User: What is the target, and what is its binding site like?

Reply: It is a DUF1825 domain-containing protein from Thaumasvirus. The site is mostly helical, mixing charged, polar and hydrophobic side chains, with a short acidic loop. All structures and outcomes here are computed, and none has been tested by experiment.

User: Here is the target: MDREEKLGHIQDCKNLIDKQKTFYTRLCLASSEDPEASDMKERINALTNAFGYDDLIECMNAMVATLEAAADL

Here is the starting nanobody, numbered sequentially along its chain: QVQLQESGGGLVQAGGSLRLSCAASGTLSNIILMGWYRQAPGKERELVASIFIDGDTKYADSVKGRFTISRDNAKNTVYLQMNSLKPEDTAVYYCAVIRLLPGFGGEAERYWGQGTQVTVSS

The two are predicted to dock like this:
């Protein structure tokens, strides 16, 4: 109802998504030297592909676009 | 491909301040990590500061407390506020970004700016 409250909640969701992007990026950067990081990256990508996306960052960007559309920008 | 445009370098007296800026353009998806490196004559390029999209930062020990990195995610621009400058800070400063390639899960490309000269006179 209150536009400012809706935008605040959307911003909180965006902040959480940014933390997940950071975590995933750290995982990708570690993968060449850490087999457990590589295995986790591959599992995440397999799940992401099962939901119809080519990579997790693309999926997260689509979620943000959906949130912004729901808030009527 | 990502293009980087640096600005803000120059000549300054010791104790002074400069603010570097670097704007990214081109393919802007998946630019999660941005940063600044520097290279003084006869030395290897070294990390000065880096910042993730969520605001998490890292600094070289030699600049902690004097330099502050920040970014504007809407503009894909990274800044380096340099205070209490010393002659030892004299170097070419390079903007860098890391972009994860879409569809390849974890493959990263690193892009460099052309560099901007910072000269600190005693």
């Amino acid at each position: 109802m209150d536009r400012e409250e809706k935008l605040g909640h959307i911003q909180d969701c965006k902040n959480l998504i940014d933390k997940q992007k950071t975590f995933y990026t750290r995982l990708c950067l570690a993968s060449s030297e850490d087999p457990e990081a590589s295995d986790m990256k591959e599992r995440i990508n397999a799940l992401t592909n099962a939901f119809g996306y080519d990579d997790l960052i693309e999926c997260m960007n689509a979620m943000v676009a959906t949130l912004e559309a729901a808030a009527d920008l | 491909q990502v293009q980087l445009q640096e600005s803000g370098g120059g000549l300054v007296q010791a104790g002074g301040s400069l603010r570097l800026s670097c704007a990214a353009s081109g393919t802007l998806s998946n630019i999660i990590l941005m940063g600044w490196y520097r290279q003084a004559p006869g030395k290897e390029r070294e990390l000065v500061a880096s910042i993730f999209i969520d605001g998490d930062t890292k600094y070289a020990d030699s600049v902690k407390g004097r330099f502050t990195i920040s970014r504007d995610n809407a503009k894909n621009t990274v800044y380096l506020q340099m205070n209490s400058l010393k002659p030892e800070d004299t170097a070419v400063y390079y903007c860098a970004v890391i972009r994860l390639l879409p569809g390849f899960g974890g493959e990263a490309e690193r892009y460099w700016g052309q560099g901007t000269q910072v000269t600190v006179s005693s």

What does N30D in the binder's CDR1 do?

Reply: It is predicted to boost binding and becomes the running best. Asn30 rests against target Ile57. Asp30 keeps that contact and adds a salt bridge to target Lys21 and a hydrogen bond to target Asn61, so a negative charge seems to suit this spot. CDR3 also gains packing on target Leu29 and Ile57, though it loses a backbone hydrogen bond to Lys41.

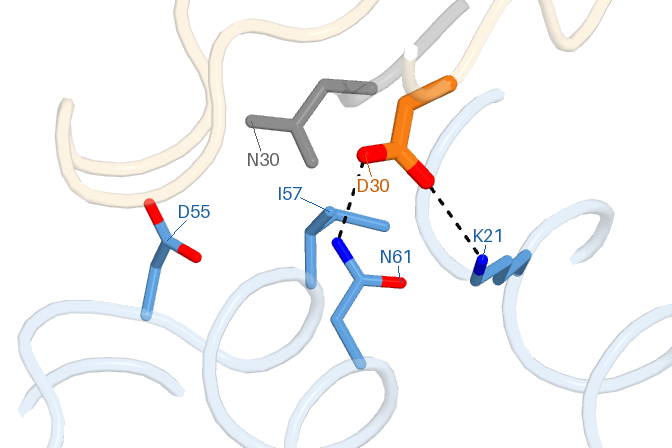
N30D near target Lys21, Ile57 and Asn61, with the old side chain gray, the new one orange and target residues blue. In every panel, a dashed line is a polar contact in that particular model; a bond that most other predictions lack is treated as absent in the text.

User: What about G106S in CDR3?

Reply: This mutant ranks far lower. Gly106 only grazes the target, whereas serine packs against target Tyr24 and hydrogen-bonds to Asp55. Other CDR3 contacts with target Cys28 and Asn45 disappear, suggesting that even a small side chain disturbs the loop.

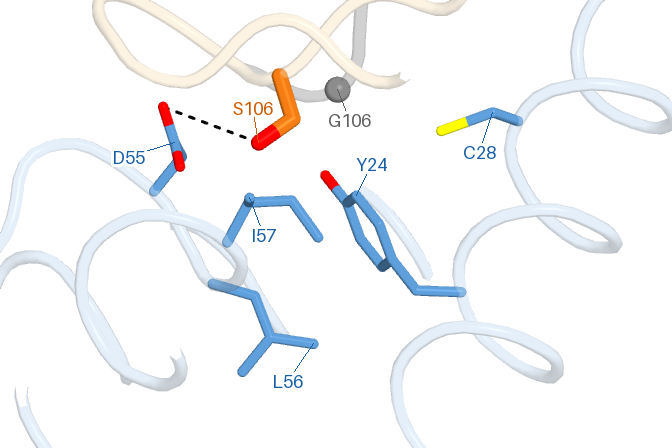
G106S near target Tyr24, Cys28 and Asp55.

User: And G103Q with F104Y, in the same loop?

Reply: The pair is expected to hurt badly. Both original residues hydrogen-bond to target Asp55 through their backbones, and the mutant cannot be placed reliably on the target. The loop may change shape, but this pair cannot show which substitution matters.

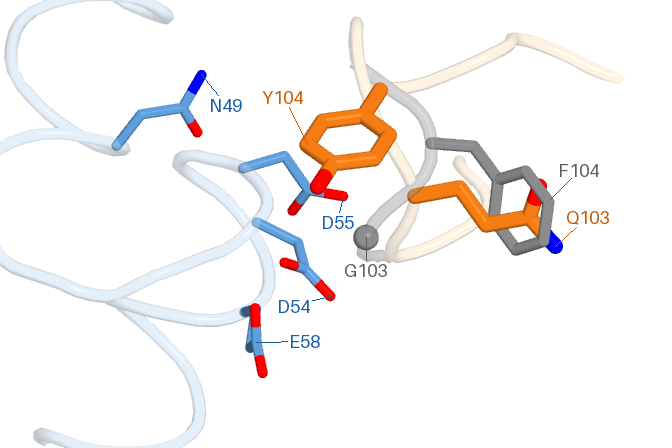
G103Q and F104Y near target Asp54, Asp55 and Glu58.

User: How do I32R in CDR1 and F52G in CDR2 fare together?

Reply: They rank far lower. Ile32 lies against target Lys21 and Thr25, and Phe52 covers target Thr22, Thr25 and Arg26. The mutant has no dependable binding geometry. Removing the ring, putting a positive charge near Lys21, or both could be responsible.

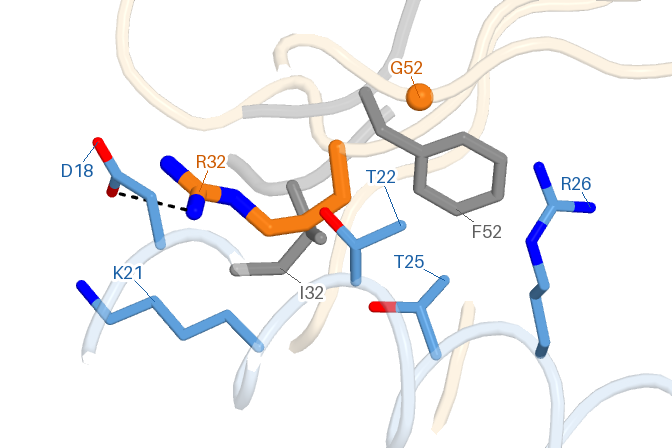
I32R and F52G near target Lys21, Thr22, Thr25 and Arg26.

User: What happens with L100Q in CDR3?

Reply: It is predicted to diminish binding sharply. Leu100 contacts target Thr25, Cys28 and Ile57, and with glutamine no convincing complex emerges. In this design, leucine's hydrophobic packing may be hard to replace.

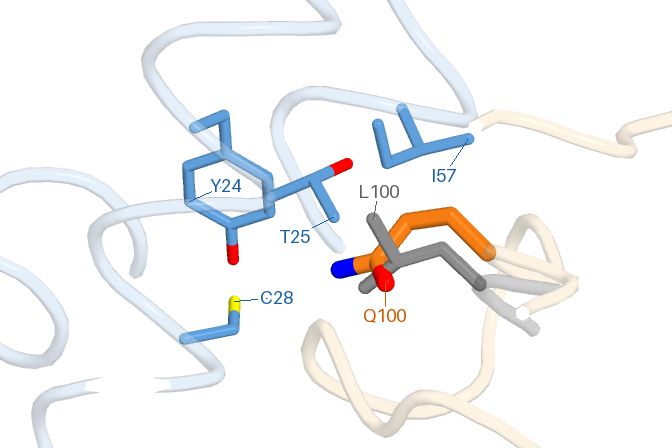
L100Q near target Thr25, Cys28 and Ile57.

User: And D30T?

Reply: It ranks far lower. Asp30 engages target Lys21, Ile57 and Asn61, while the mutant's placement is uncertain. Neutral threonine cannot form the salt bridge, which probably contributes.

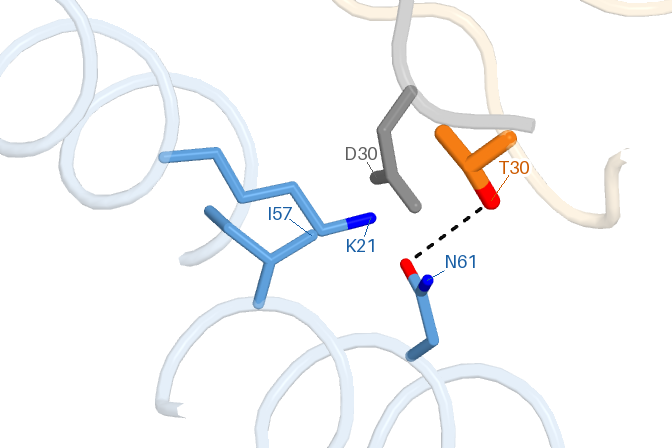
D30T near target Lys21, Ile57 and Asn61.

User: What does I32S do?

Reply: It is expected to hurt. Serine still touches target Thr25 and adds a hydrogen bond to it, but lacks isoleucine's contact with target Lys21. Binder Asp30 also slips off target Ile57. The new bond apparently does not repay the lost packing.

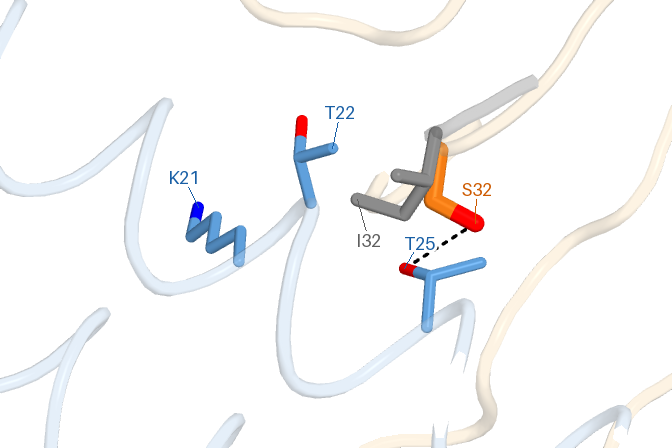
I32S near target Lys21 and Thr25.

User: How about I53N in CDR2?

Reply: This substitution is predicted to diminish binding greatly. Ile53 leans on target Asp18, and the asparagine mutant finds no reliable orientation. Nonpolar bulk seems useful here, even beside a charged residue.

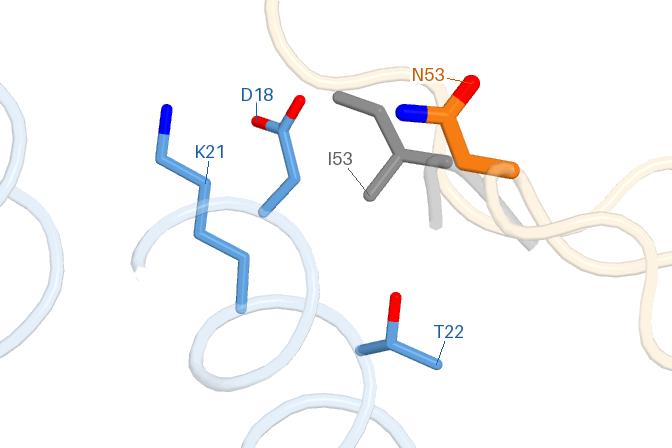
I53N near target Asp18 and Lys21.

User: And F52W?

Reply: It ranks higher, so the running best now carries N30D and F52W. Tryptophan covers target Thr22, Thr25 and Arg26, just as phenylalanine does, while binder Leu100 loses touch with target Cys28. The larger ring may fit the helix more fully, though the contacts alone do not explain the gain.

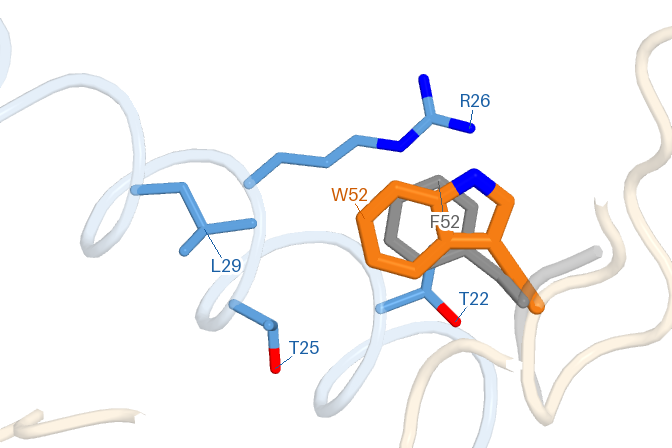
F52W near target Thr22, Thr25 and Arg26.

User: What comes of G106L?

Reply: It is expected to hurt severely. Where glycine hardly meets the target, Leu106 packs against target Tyr24 and Ile44 and makes backbone hydrogen bonds to Lys41 and Asn45. However, the binder shifts, losing Asp30's contact with target Ile57, Leu100's with target Tyr24, and its own Asp54's hydrogen bond to target Thr22. Making room for leucine seems to cost contacts in every CDR.

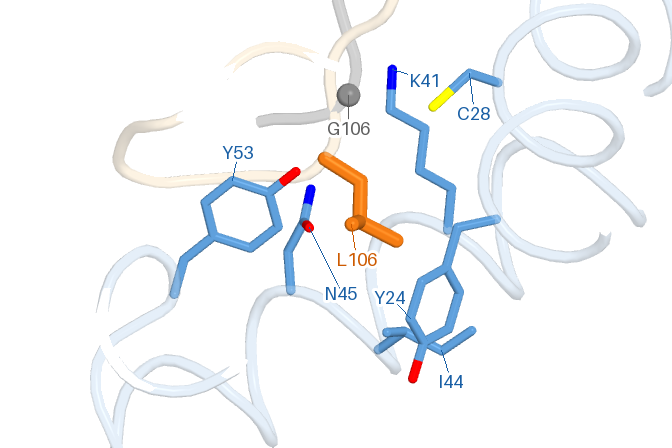
G106L near target Tyr24, Lys41, Ile44 and Asn45.

User: What about L101H with P102S in CDR3?

Reply: The mutant ranks lower. Position 101 stays peripheral, brushing target Ile57 instead of Asp55. Ser102 keeps proline's contact with target Ile57 and hydrogen-bonds to Asp55. The loop gains backbone bonds to target Tyr24 and Lys41, but binder Phe104 loses its bond to Asp55, binder Asp54 its bond to target Thr22, and binder Asp30 its packing on Ile57. Losing proline's rigidity may matter, but neither substitution is isolated.

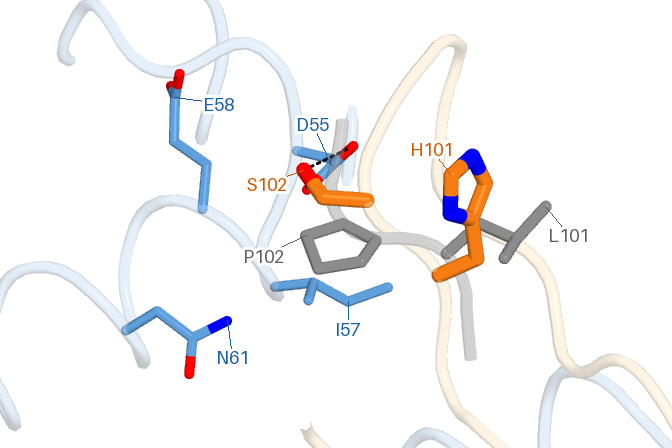
L101H and P102S near target Asp55 and Ile57.

User: And G106R?

Reply: It ranks far lower. Unlike glycine, arginine presses on target Tyr24 and Ile57 and forms a salt bridge with Asp55. Yet binder Asp30 loses its salt bridge, Pro102 its packing on Ile57, and Gly103 its bond to Asp55. As with serine and leucine, a side chain here appears to displace more useful contacts.

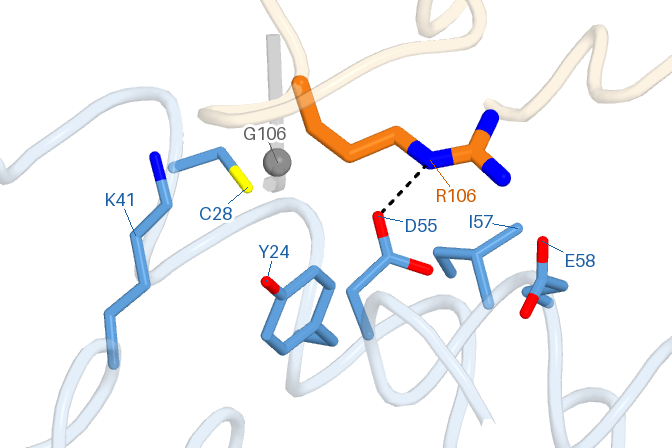
G106R near target Tyr24, Asp55 and Ile57.

User: How does K58E in CDR2 fare with L100Q?

Reply: The pair is expected to help, and both substitutions join the running best. Neither lysine nor glutamate at binder position 58 touches the target consistently. Gln100 keeps leucine's packing on target Thr25 and Ile57, gives up Tyr24, and hydrogen-bonds to Thr25, whose hydroxyl suits an amide. Since L100Q alone ranks far lower in the earlier design, its effect seems to depend on context, perhaps Glu58, Trp52 or both.

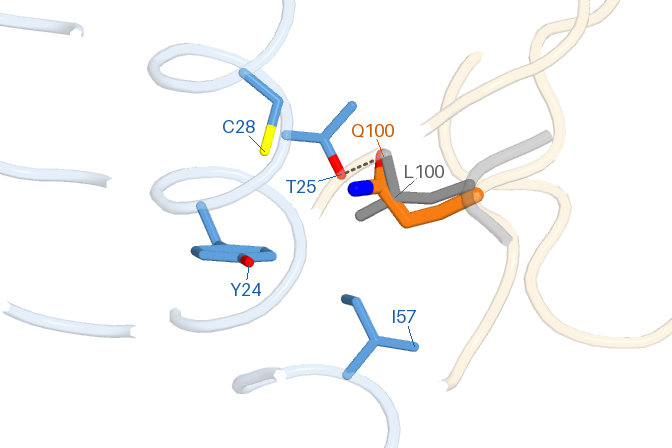
L100Q near target Tyr24, Thr25 and Ile57.

User: What does G103Q do by itself?

Reply: It is predicted to diminish binding steeply. Its backbone bond to target Asp55 survives, but binder Pro102 leaves target Ile57 and Glu58, and binder Gly105 loses its bond to Asp55. Glycine probably permits a loop shape that glutamine resists.

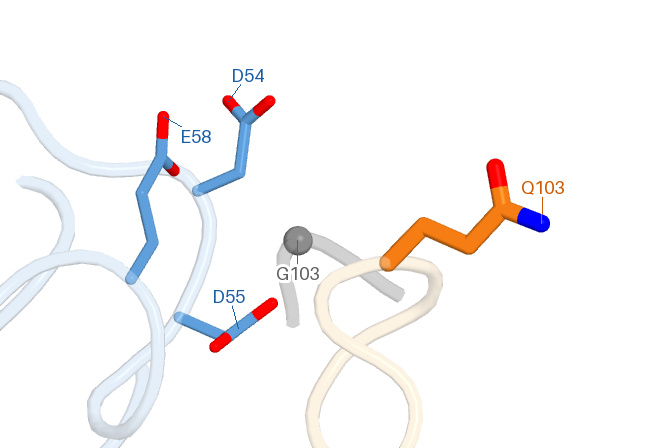
G103Q near target Asp55 and Glu58.

User: And I32Q?

Reply: This mutant ranks far lower. Glutamine retains isoleucine's contact with target Thr25 but not Lys21. Together with the serine result, this suggests a preference for a hydrophobic side chain against the lysine's hydrocarbon stem.

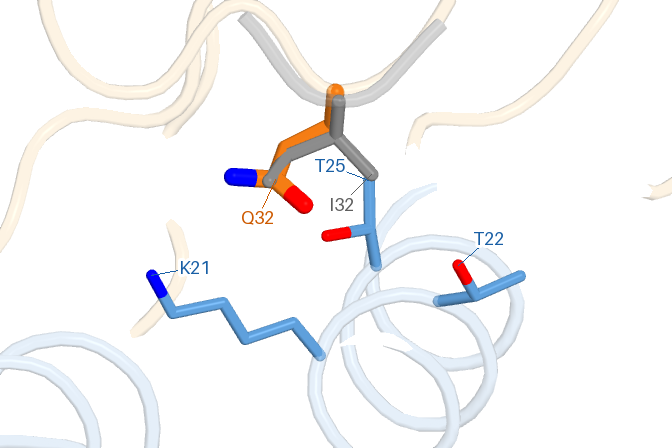
I32Q near target Lys21 and Thr25.

User: What about D30A with I98Q in CDR3?

Reply: They are expected to hurt greatly. Ala30 lacks aspartate's links to target Lys21 and Asn61 and only skims Ile57. Ile98 packs against target Leu29, which glutamine scarcely reaches. Hydrogen bonds from binder Gln100 to target Thr25 and from binder Gly105 to target Asn45 also vanish. Either substitution could contribute.

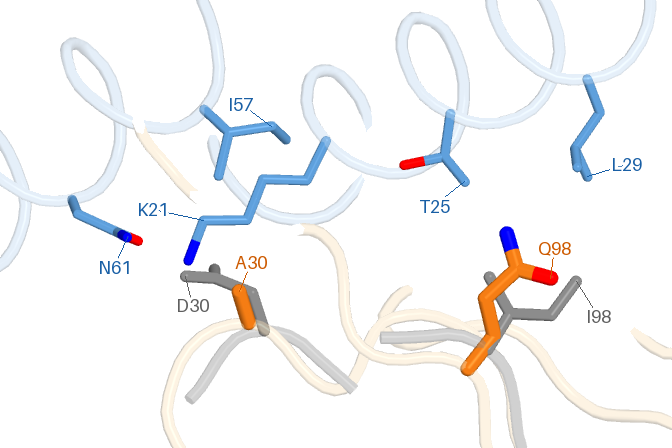
D30A and I98Q near target Lys21, Leu29, Ile57 and Asn61.

User: Which design is best overall?

Reply: The one carrying N30D, F52W, K58E and L100Q ranks far higher than the start and has a confidently predicted interface. Its sequence is: QVQLQESGGGLVQAGGSLRLSCAASGTLSDIILMGWYRQAPGKERELVASIWIDGDTEYADSVKGRFTISRDNAKNTVYLQMNSLKPEDTAVYYCAVIRQLPGFGGEAERYWGQGTQVTVSS

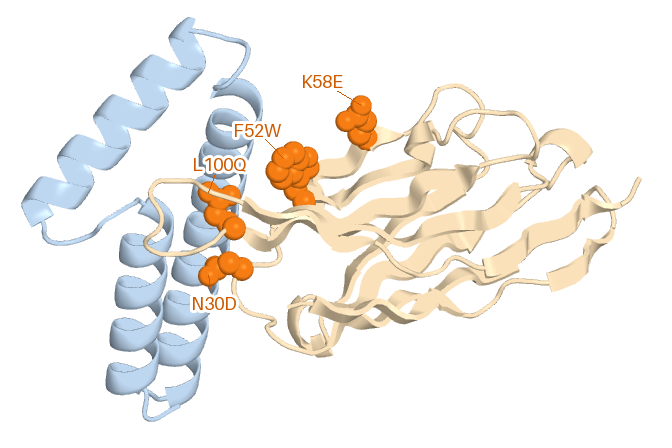
The final complex, with the target pale blue, the binder pale orange and side chains that differ from the start as orange spheres.

User: What does this target want from a binder?

Reply: In CDR1, the predictions favor acidic Asp30 facing target Lys21 and Asn61, and hydrophobic Ile32 against target Lys21 and Thr25. In CDR2, they favor a large aromatic at 52 over target Thr22, Thr25 and Arg26, with nonpolar Ile53 beside it. Binder Asp54 and Asp56 bond to target Thr22 and Arg26 respectively, though neither is varied.

In CDR3, the favored design rests Ile98 on target Leu29 and Pro102 on target Ile57 and Glu58, while the backbone of residues 103 to 105 holds target Asp55. Gln100 is supported only alongside Trp52 and Glu58.

The predictions argue against removing the charge at binder position 30, putting polar residues at 32 or 53, or replacing Gly103 or Gly106, where added side chains cost contacts elsewhere.